A tryptophan lies among leucines and phenylalanines at the mostly helical site examined here, with acidic side chains close by. The site belongs to the target, a tetracycline repressor-like C-terminal domain-containing protein from the Terrabacteria group, and the binder is a 93-residue minibinder. Every structure described, and every gain, loss or lack of change in binding, is a computational estimate rather than a measurement.

Target sequence: MLEFSTRLCVSLLTDAFDQFRPMLAALPLRDAFYYYLTGGVEWSQTLMGLIQFFGRAAYQGDPVLAEKVVRPVANAMRETMREILLAAQARGELRPDLDLEAAARAINAWMIALGDSQLLPYLNTYFQVSDETIPFDRTLSTAIDILVRGLAPDST

Starting binder sequence: GEEELDAIIDKLAGSDSYNPQMYAVILRTTQRYLNEKVKNPAIRARALRALLKTAEEIDENLKKAGSVPPEEIKKANAQLFDDLFQYLGRIID

Co-folded model of the target and the binder:
């Protein structure tokens, strides 16, 4: 039972990133961040029965699930963010002294937390990304503004 | 058969909208997994028929909705996938 669901879940998530990675990398940086997160949330909501398993595996720390489920998906996510930044660098949108590997990892971690706060409401109790006084879109837009301004070349 | 399933998948994959493309990836990945990993031909045939039925229902739902489906249609499609994957788990495991 779990073996089928586990293997299919990994295949579905990795194929999603393979399908959409070139489109995301081709977008202007602000749009790439926005659609990376909102597309991921939409995808996860479509597959919520399988995604609940992935989310639990990612935050519970089970060593077997970490290796079999979380690592392959997390690798695909990180590669997608790396390609977004590489393409933005090629377009001149990034400061020249940026540690691109570290930036991709830091940004990806932030985007995952933002998305997970919407997919798993109990995590938003901790992260407090949104509530009745501040909508998610406002926090997301602000996070993207911070990222884009921090990544921009000094002469802009 | 699989020709009908392939036709639906190709139609959805060719959409200029995110949701149909997403549904196509789910259907194509599931089809590939079934063909590669389910060795018993009778079980594989049952699984592929269930996948085709799901694809037909998603295609029908999207015909009613246009390129950006309303939330009710998206929830219905998500339920169709959940039902499919629960059924597949039962017959394969």
């Amino acid at each position: 039972m779990l073996e089928f669901s586990t293997r299919l879940c990994v295949s579905l998530l990795t194929d999603a990133f393979d399908q959409f990675r070139p489109m995301l990398a081709a977008l202007p940086l602000r749009d790439a961040f926005y659609y990376y997160l909102t597309g991921g949330v939409e995808w996860s909501q479509t597959l919520m029965g399988l995604i609940q398993f992935f989310g639990r595996a990612a935050y519970q720390g089970d060593p077997v699930l970490a290796e079999k489920v979380v690592r392959p998906v997390a690798n695909a996510m990180r590669e997608t963010m790396r390609e977004i930044l590489l393409a933005a660098q090629a377009r001149g949108e990034l400061r020249p002294d940026l540690d691109l590997e570290a930036a991709a990892r830091a940004i990806n971690a932030w985007m995952i937390a933002l998305g997970d706060s919407q997919l798993l409401p109990y995590l938003n109790t901790y992260f407090q990304v949104s509530d009745e006084t501040i909508p998610f879109d406002r926090t997301l837009s602000t996070a993207i503004d911070i990222l884009v301004r921090g990544l921009a070349p000094d002469s802009t | 058969g699989e020709e009908e399933l392939d036709a639906i998948i190709d139609k959805l994959a060719g959409s200029d909208s995110y949701n149909p493309q997403m549904y196509a990836v789910i259907l194509r990945t599931t089809q590939r997994y079934l063909n590669e990993k389910v060795k018993n031909p009778a079980i594989r045939a049952r699984a592929l028929r269930a996948l085709l039925k799901t694809a037909e229902e998603i295609d029908e739902n999207l015909k009613k909705a246009g390129s950006v489906p309303p939330e009710e249609i998206k929830k219905a499609n998500a339920q169709l996938f959940d039902d499919l994957f629960q059924y597949l788990g039962r017959i394969i495991d």

The binder meets the target through its second and fourth helices. Helix 2 runs from target Phe20 and Glu42, past Trp43 and Asp15, to Phe4 and Arg7, while helix 4 lies alongside, reaching from target Glu42 to Phe4. All mutations are in the binder, and each is compared with the parent, meaning the best design up to that point.

## Trial 1: position 26

Should p.Ile26Val be adopted, the target is predicted to be held far more weakly. In the parent, Ile26 of helix 2 nestles against target Leu12, Trp43 and Leu47. Valine keeps the branching but is one carbon shorter, and the variant cannot be placed reliably on the target, so its contacts are unknown. The shorter side chain may leave this hydrophobic patch underfilled. Ile26 stays.

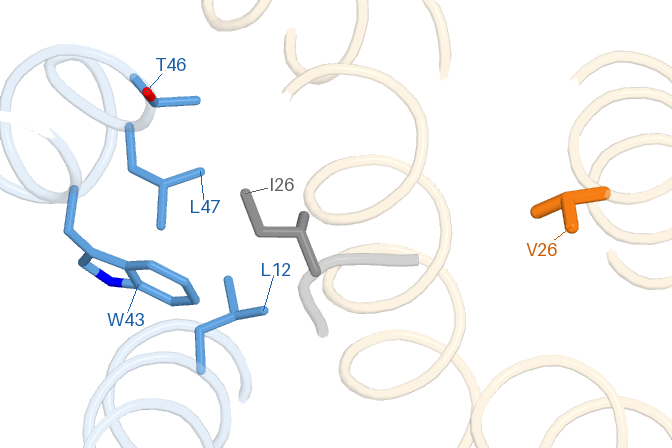
The p.Ile26Val variant, overlaid on the parent's pose near target Leu12, Trp43, Thr46 and Leu47, with the old side chain gray, the new one orange and target residues blue. In every panel, a dashed line is a polar contact in that particular model; a bond that most other predictions lack is treated as absent in the text.

## Trial 2: position 34

For p.Leu34Phe, the model expects binding to fall steeply. Leu34, in helix 2, only grazes target Phe4, and with phenylalanine in its place no dependable binding arrangement emerges. So marginal a contact hardly explains the loss, though the rigid, bulkier ring might crowd neighbouring binder residues. The leucine is kept.

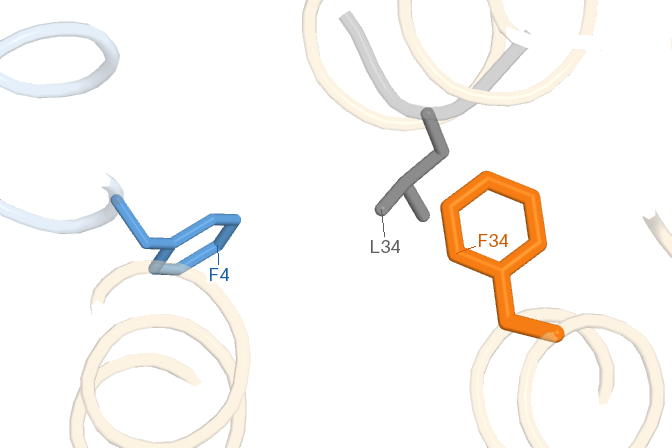
The p.Leu34Phe variant, overlaid on the parent's pose beside target Phe4.

## Trial 3: position 92

If the binder undergoes p.Ile92Val, its complex with the target is predicted to form about as readily. Ile92, at the end of helix 4, rests against target Phe4, and valine does the same. The extra carbon apparently matters little at this edge of the interface, unlike at position 26. With no gain, the mutation is not carried forward.

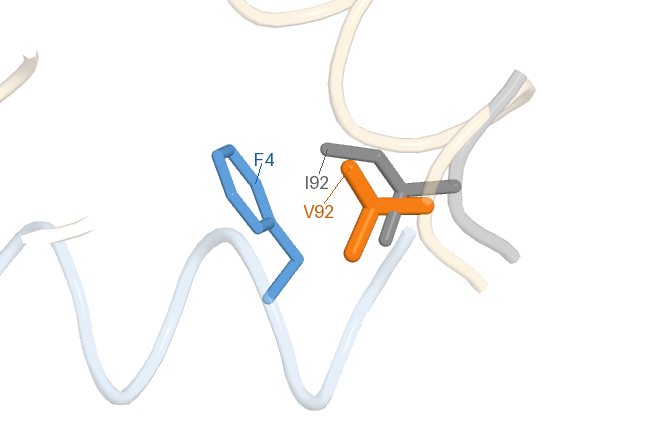
The p.Ile92Val mutation beside target Phe4.

## Trial 4: position 32

Should p.Arg32Met be adopted, the modelled hold on the target becomes much weaker. Arg32 of helix 2 forms a salt bridge with target Asp15. Methionine is also long and flexible but has no charge, and the variant's position on the target is uncertain. The charge pair therefore seems important, and Arg32 remains.

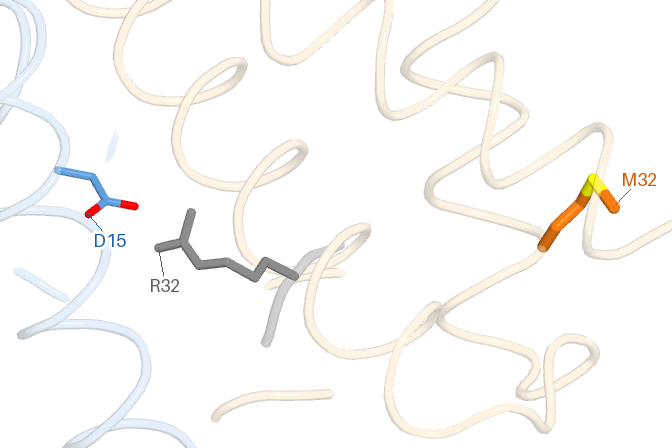
The p.Arg32Met variant, overlaid on the parent's pose near target Asp15.

## Trial 5: position 33

For p.Tyr33Phe, the model expects binding to stay roughly level. Tyr33 of helix 2 lies against target Phe4, Arg7 and Leu8, and phenylalanine preserves all these contacts. The two residues differ only by a hydroxyl group, which suggests that the ring does the work. The parent keeps its tyrosine.

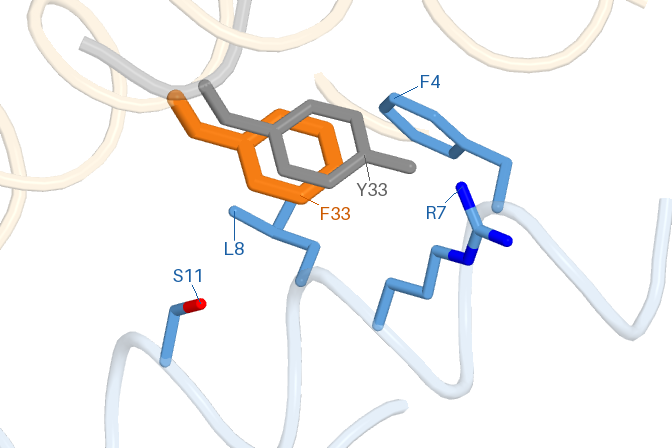
The p.Tyr33Phe mutation among target Phe4, Arg7, Leu8 and Ser11.

## Trial 6: position 26

If the binder undergoes p.Ile26Leu, the complex is expected to form less readily. Like isoleucine, leucine touches target Leu12, Trp43 and Leu47, and it also reaches Thr46, so no lost partner accounts for the decline. Leucine has the same volume but branches farther from the backbone. Together with the valine result, this suggests that the patch selects for shape as well as size. Ile26 is retained.

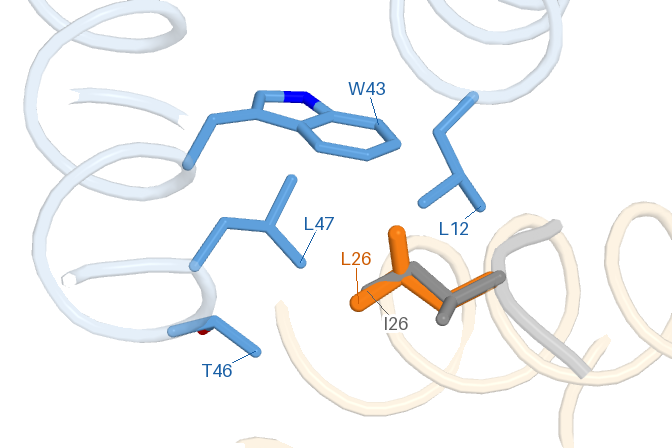
The p.Ile26Leu mutation among target Leu12, Trp43, Thr46 and Leu47.

## Trial 7: position 4

Should p.Glu4Ile be adopted, the target is predicted to be held more tightly. Position 4 is in helix 1, where neither glutamate nor isoleucine makes a lasting contact with the target, so the contacts do not explain the gain. Replacing a negative charge with a hydrophobic group may act indirectly through the binder's own fold. This variant becomes the parent.

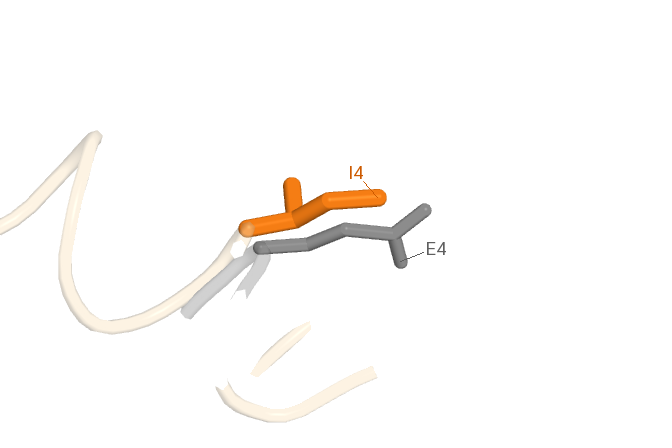
The p.Glu4Ile mutation, with no target residue near enough to be drawn.

## Trial 8: position 78

For p.Ala78Gln, the model expects binding to fall. Ala78 of helix 4 sets its methyl group against target Thr46. Glutamine keeps that contact, touches target Gln45 and hydrogen-bonds to its backbone, but binder Phe81 loses its contact with target Leu47. The longer side chain may prop helix 4 away from the surface, at a cost the new hydrogen bond does not repay. Ala78 stays.

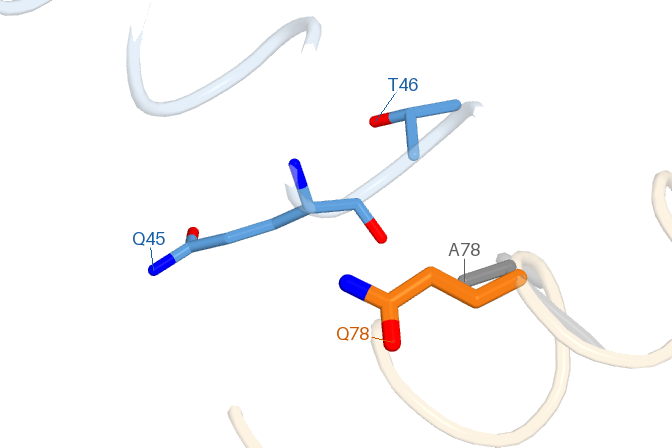
The p.Ala78Gln mutation beside target Gln45 and Thr46.

## Trial 9: position 89

If the binder undergoes p.Gly89Glu, the complex is predicted to form more readily. Gly89, late in helix 4, only brushes target Met1 and Phe4, whereas glutamate settles against Met1. No salt bridge appears, so the benefit may come from this added contact, or from glutamate favouring a helix more than glycine does. The new parent carries both Ile4 and Glu89.

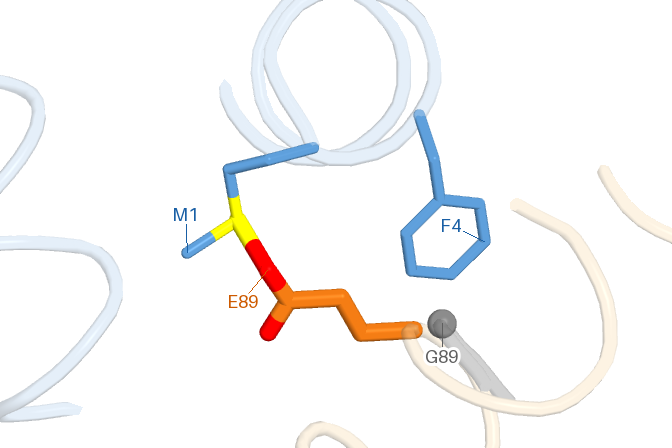
The p.Gly89Glu mutation near target Met1 and Phe4.

## Trial 10: position 26

Should p.Ile26Glu be adopted, the computed grip on the target is far weaker. Glutamate still touches target Leu12 and Leu47 and hydrogen-bonds to Thr46, but the contact with Trp43 is gone. Its neighbours change partners too: binder Met22 leaves target Glu42 and Thr46 for Phe20, and binder Val25 trades target Trp43 for Ala16. A carboxylate is costly to bury among nonpolar groups, and this one seems to unsettle the seating of helix 2. Ile26 is kept.

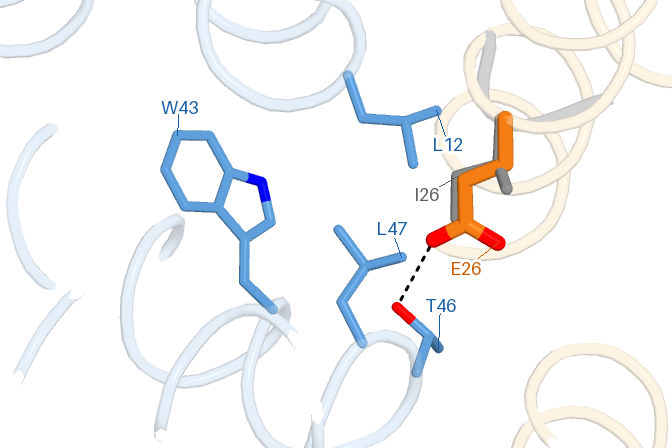
The p.Ile26Glu mutation among target Leu12, Trp43, Thr46 and Leu47.

## Trial 11: position 37

For p.Lys37Tyr, the model expects binding to hold about steady. Lys37 of helix 2 sits close to target Arg7, which is also positively charged. Tyrosine removes that pairing and leans against the arginine. The exchange looks favourable on paper, but the repulsion may be mild to begin with, perhaps because water screens it. The mutation is not taken up.

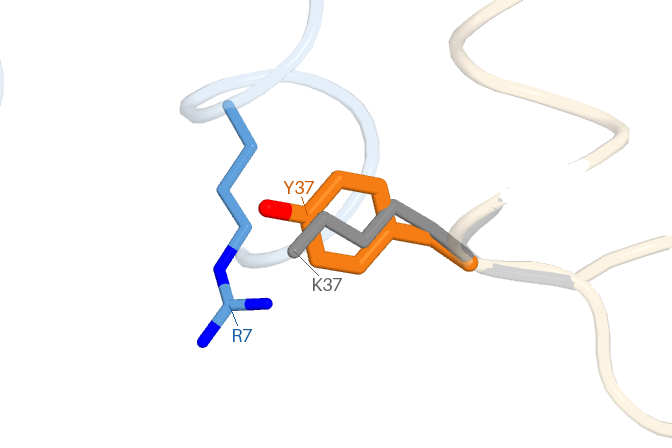
The p.Lys37Tyr mutation beside target Arg7.

## Trial 12: position 52

If the binder undergoes p.Leu52Glu, the complex is expected to form much less readily. Neither residue at this helix 3 position has a persistent contact with the target. Even so, binder Tyr18 loses both its hydrogen bond to the backbone of target Gly39 and its contact with target Glu42. Leu52 may help to hold the binder's helices together, so that a charge here disturbs the binding face from a distance. Leu52 remains.

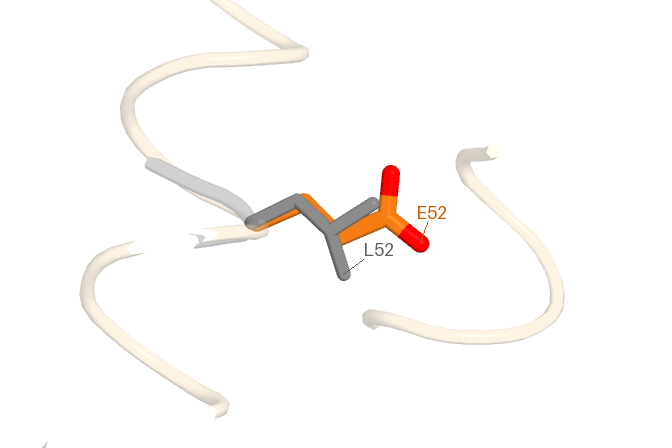
The p.Leu52Glu mutation, with no target residue within drawing range.

## Trial 13: position 89

Should p.Glu89Phe be adopted, the target is predicted to be held far less tightly. The parent's Glu89 lies against target Met1, while the phenylalanine variant yields no trustworthy model of the complex. Although nearby target Met1 and Phe4 are hydrophobic, the space may admit a flexible side chain, or none, more easily than a rigid ring. Glu89 is retained.

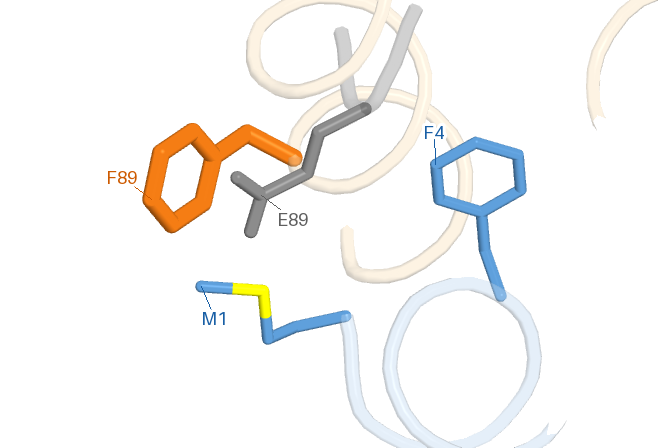
The p.Glu89Phe variant, overlaid on the parent's pose near target Met1 and Phe4.

## Trial 14: position 78

For p.Ala78Leu, the model expects binding to drop sharply. Alanine fits against target Thr46, but with leucine the binder finds no well-defined placement. Polar glutamine and nonpolar leucine both fare worse than alanine, which points to limited room as the likely cause. Ala78 is kept.

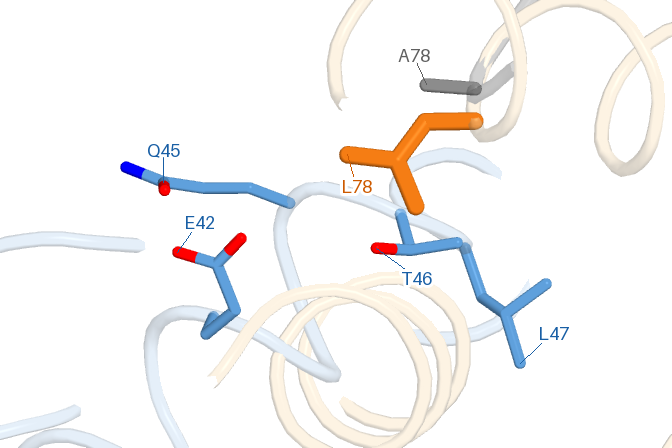
The p.Ala78Leu variant, overlaid on the parent's pose near target Glu42, Gln45, Thr46 and Leu47.

## Trial 15: position 29

If the binder undergoes p.Thr29Tyr, the complex is predicted to form far less readily. Thr29 of helix 2 tucks against target Ser11, Leu12 and Asp15 and hydrogen-bonds to Asp15. The tyrosine variant cannot be positioned with any certainty. Tyrosine also has a hydroxyl, but carries it on a large ring that probably neither fits here nor preserves the bond. Thr29 stays.

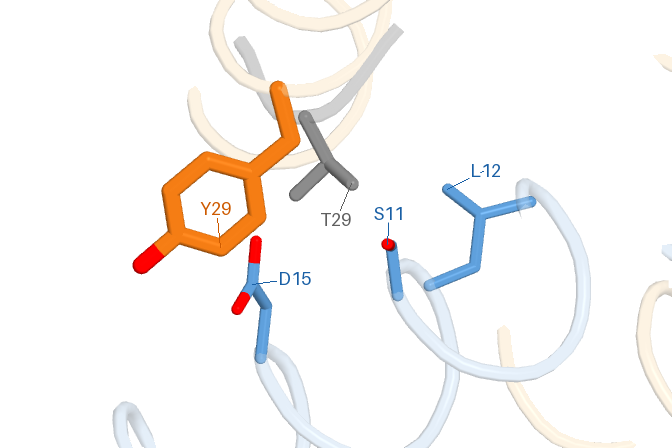
The p.Thr29Tyr variant, overlaid on the parent's pose near target Ser11, Leu12 and Asp15.

## The resulting design

The best design overall is p.Glu4Ile/p.Gly89Glu, which is predicted to bind better than the starting binder and has a confidently modelled interface.

Final binder sequence: GEEILDAIIDKLAGSDSYNPQMYAVILRTTQRYLNEKVKNPAIRARALRALLKTAEEIDENLKKAGSVPPEEIKKANAQLFDDLFQYLERIID

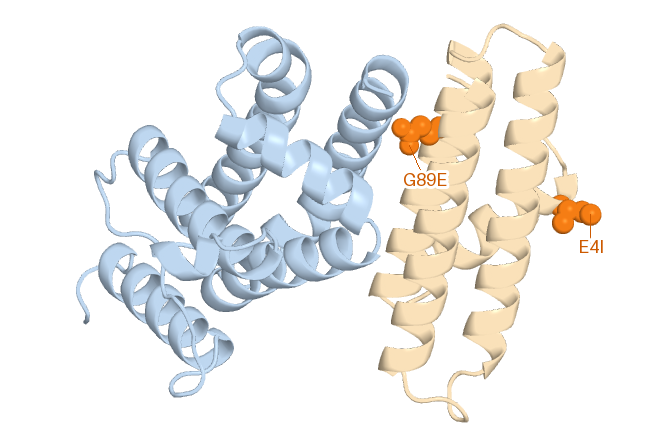
The whole final complex, with the target pale blue, the binder pale orange and the side chains that differ from the start, Ile4 and Glu89, as orange spheres.

The predictions favour a binder that covers the target's hydrophobic surface with closely fitting side chains. Against target Leu12, Trp43 and Leu47, they prefer isoleucine at binder position 26 to a shorter, differently branched or charged residue. Target Asp15 appears to need a small hydrogen-bonding residue at 29 and a positive charge at 32, and target Thr46 is best met by a small residue at 78. Against target Phe4, tyrosine or phenylalanine serves at 33, and isoleucine or valine at 92. Beside target Met1, glutamate at 89 is preferred to glycine or phenylalanine, while lysine and tyrosine do equally well at 37. Binder Tyr18, Met22, Val25, Phe81 and Phe85 add further nonpolar contact, and Asn19 and Lys74 make polar bonds to target Glu42, although none of these is tested by mutation.

Away from the target, the predictions favour isoleucine over glutamate at binder position 4 and leucine over glutamate at 52. They argue against added bulk at 29, 34 and 78, against losing the charge at 32, and against gaining a hydrogen bond at the expense of a snug hydrophobic fit.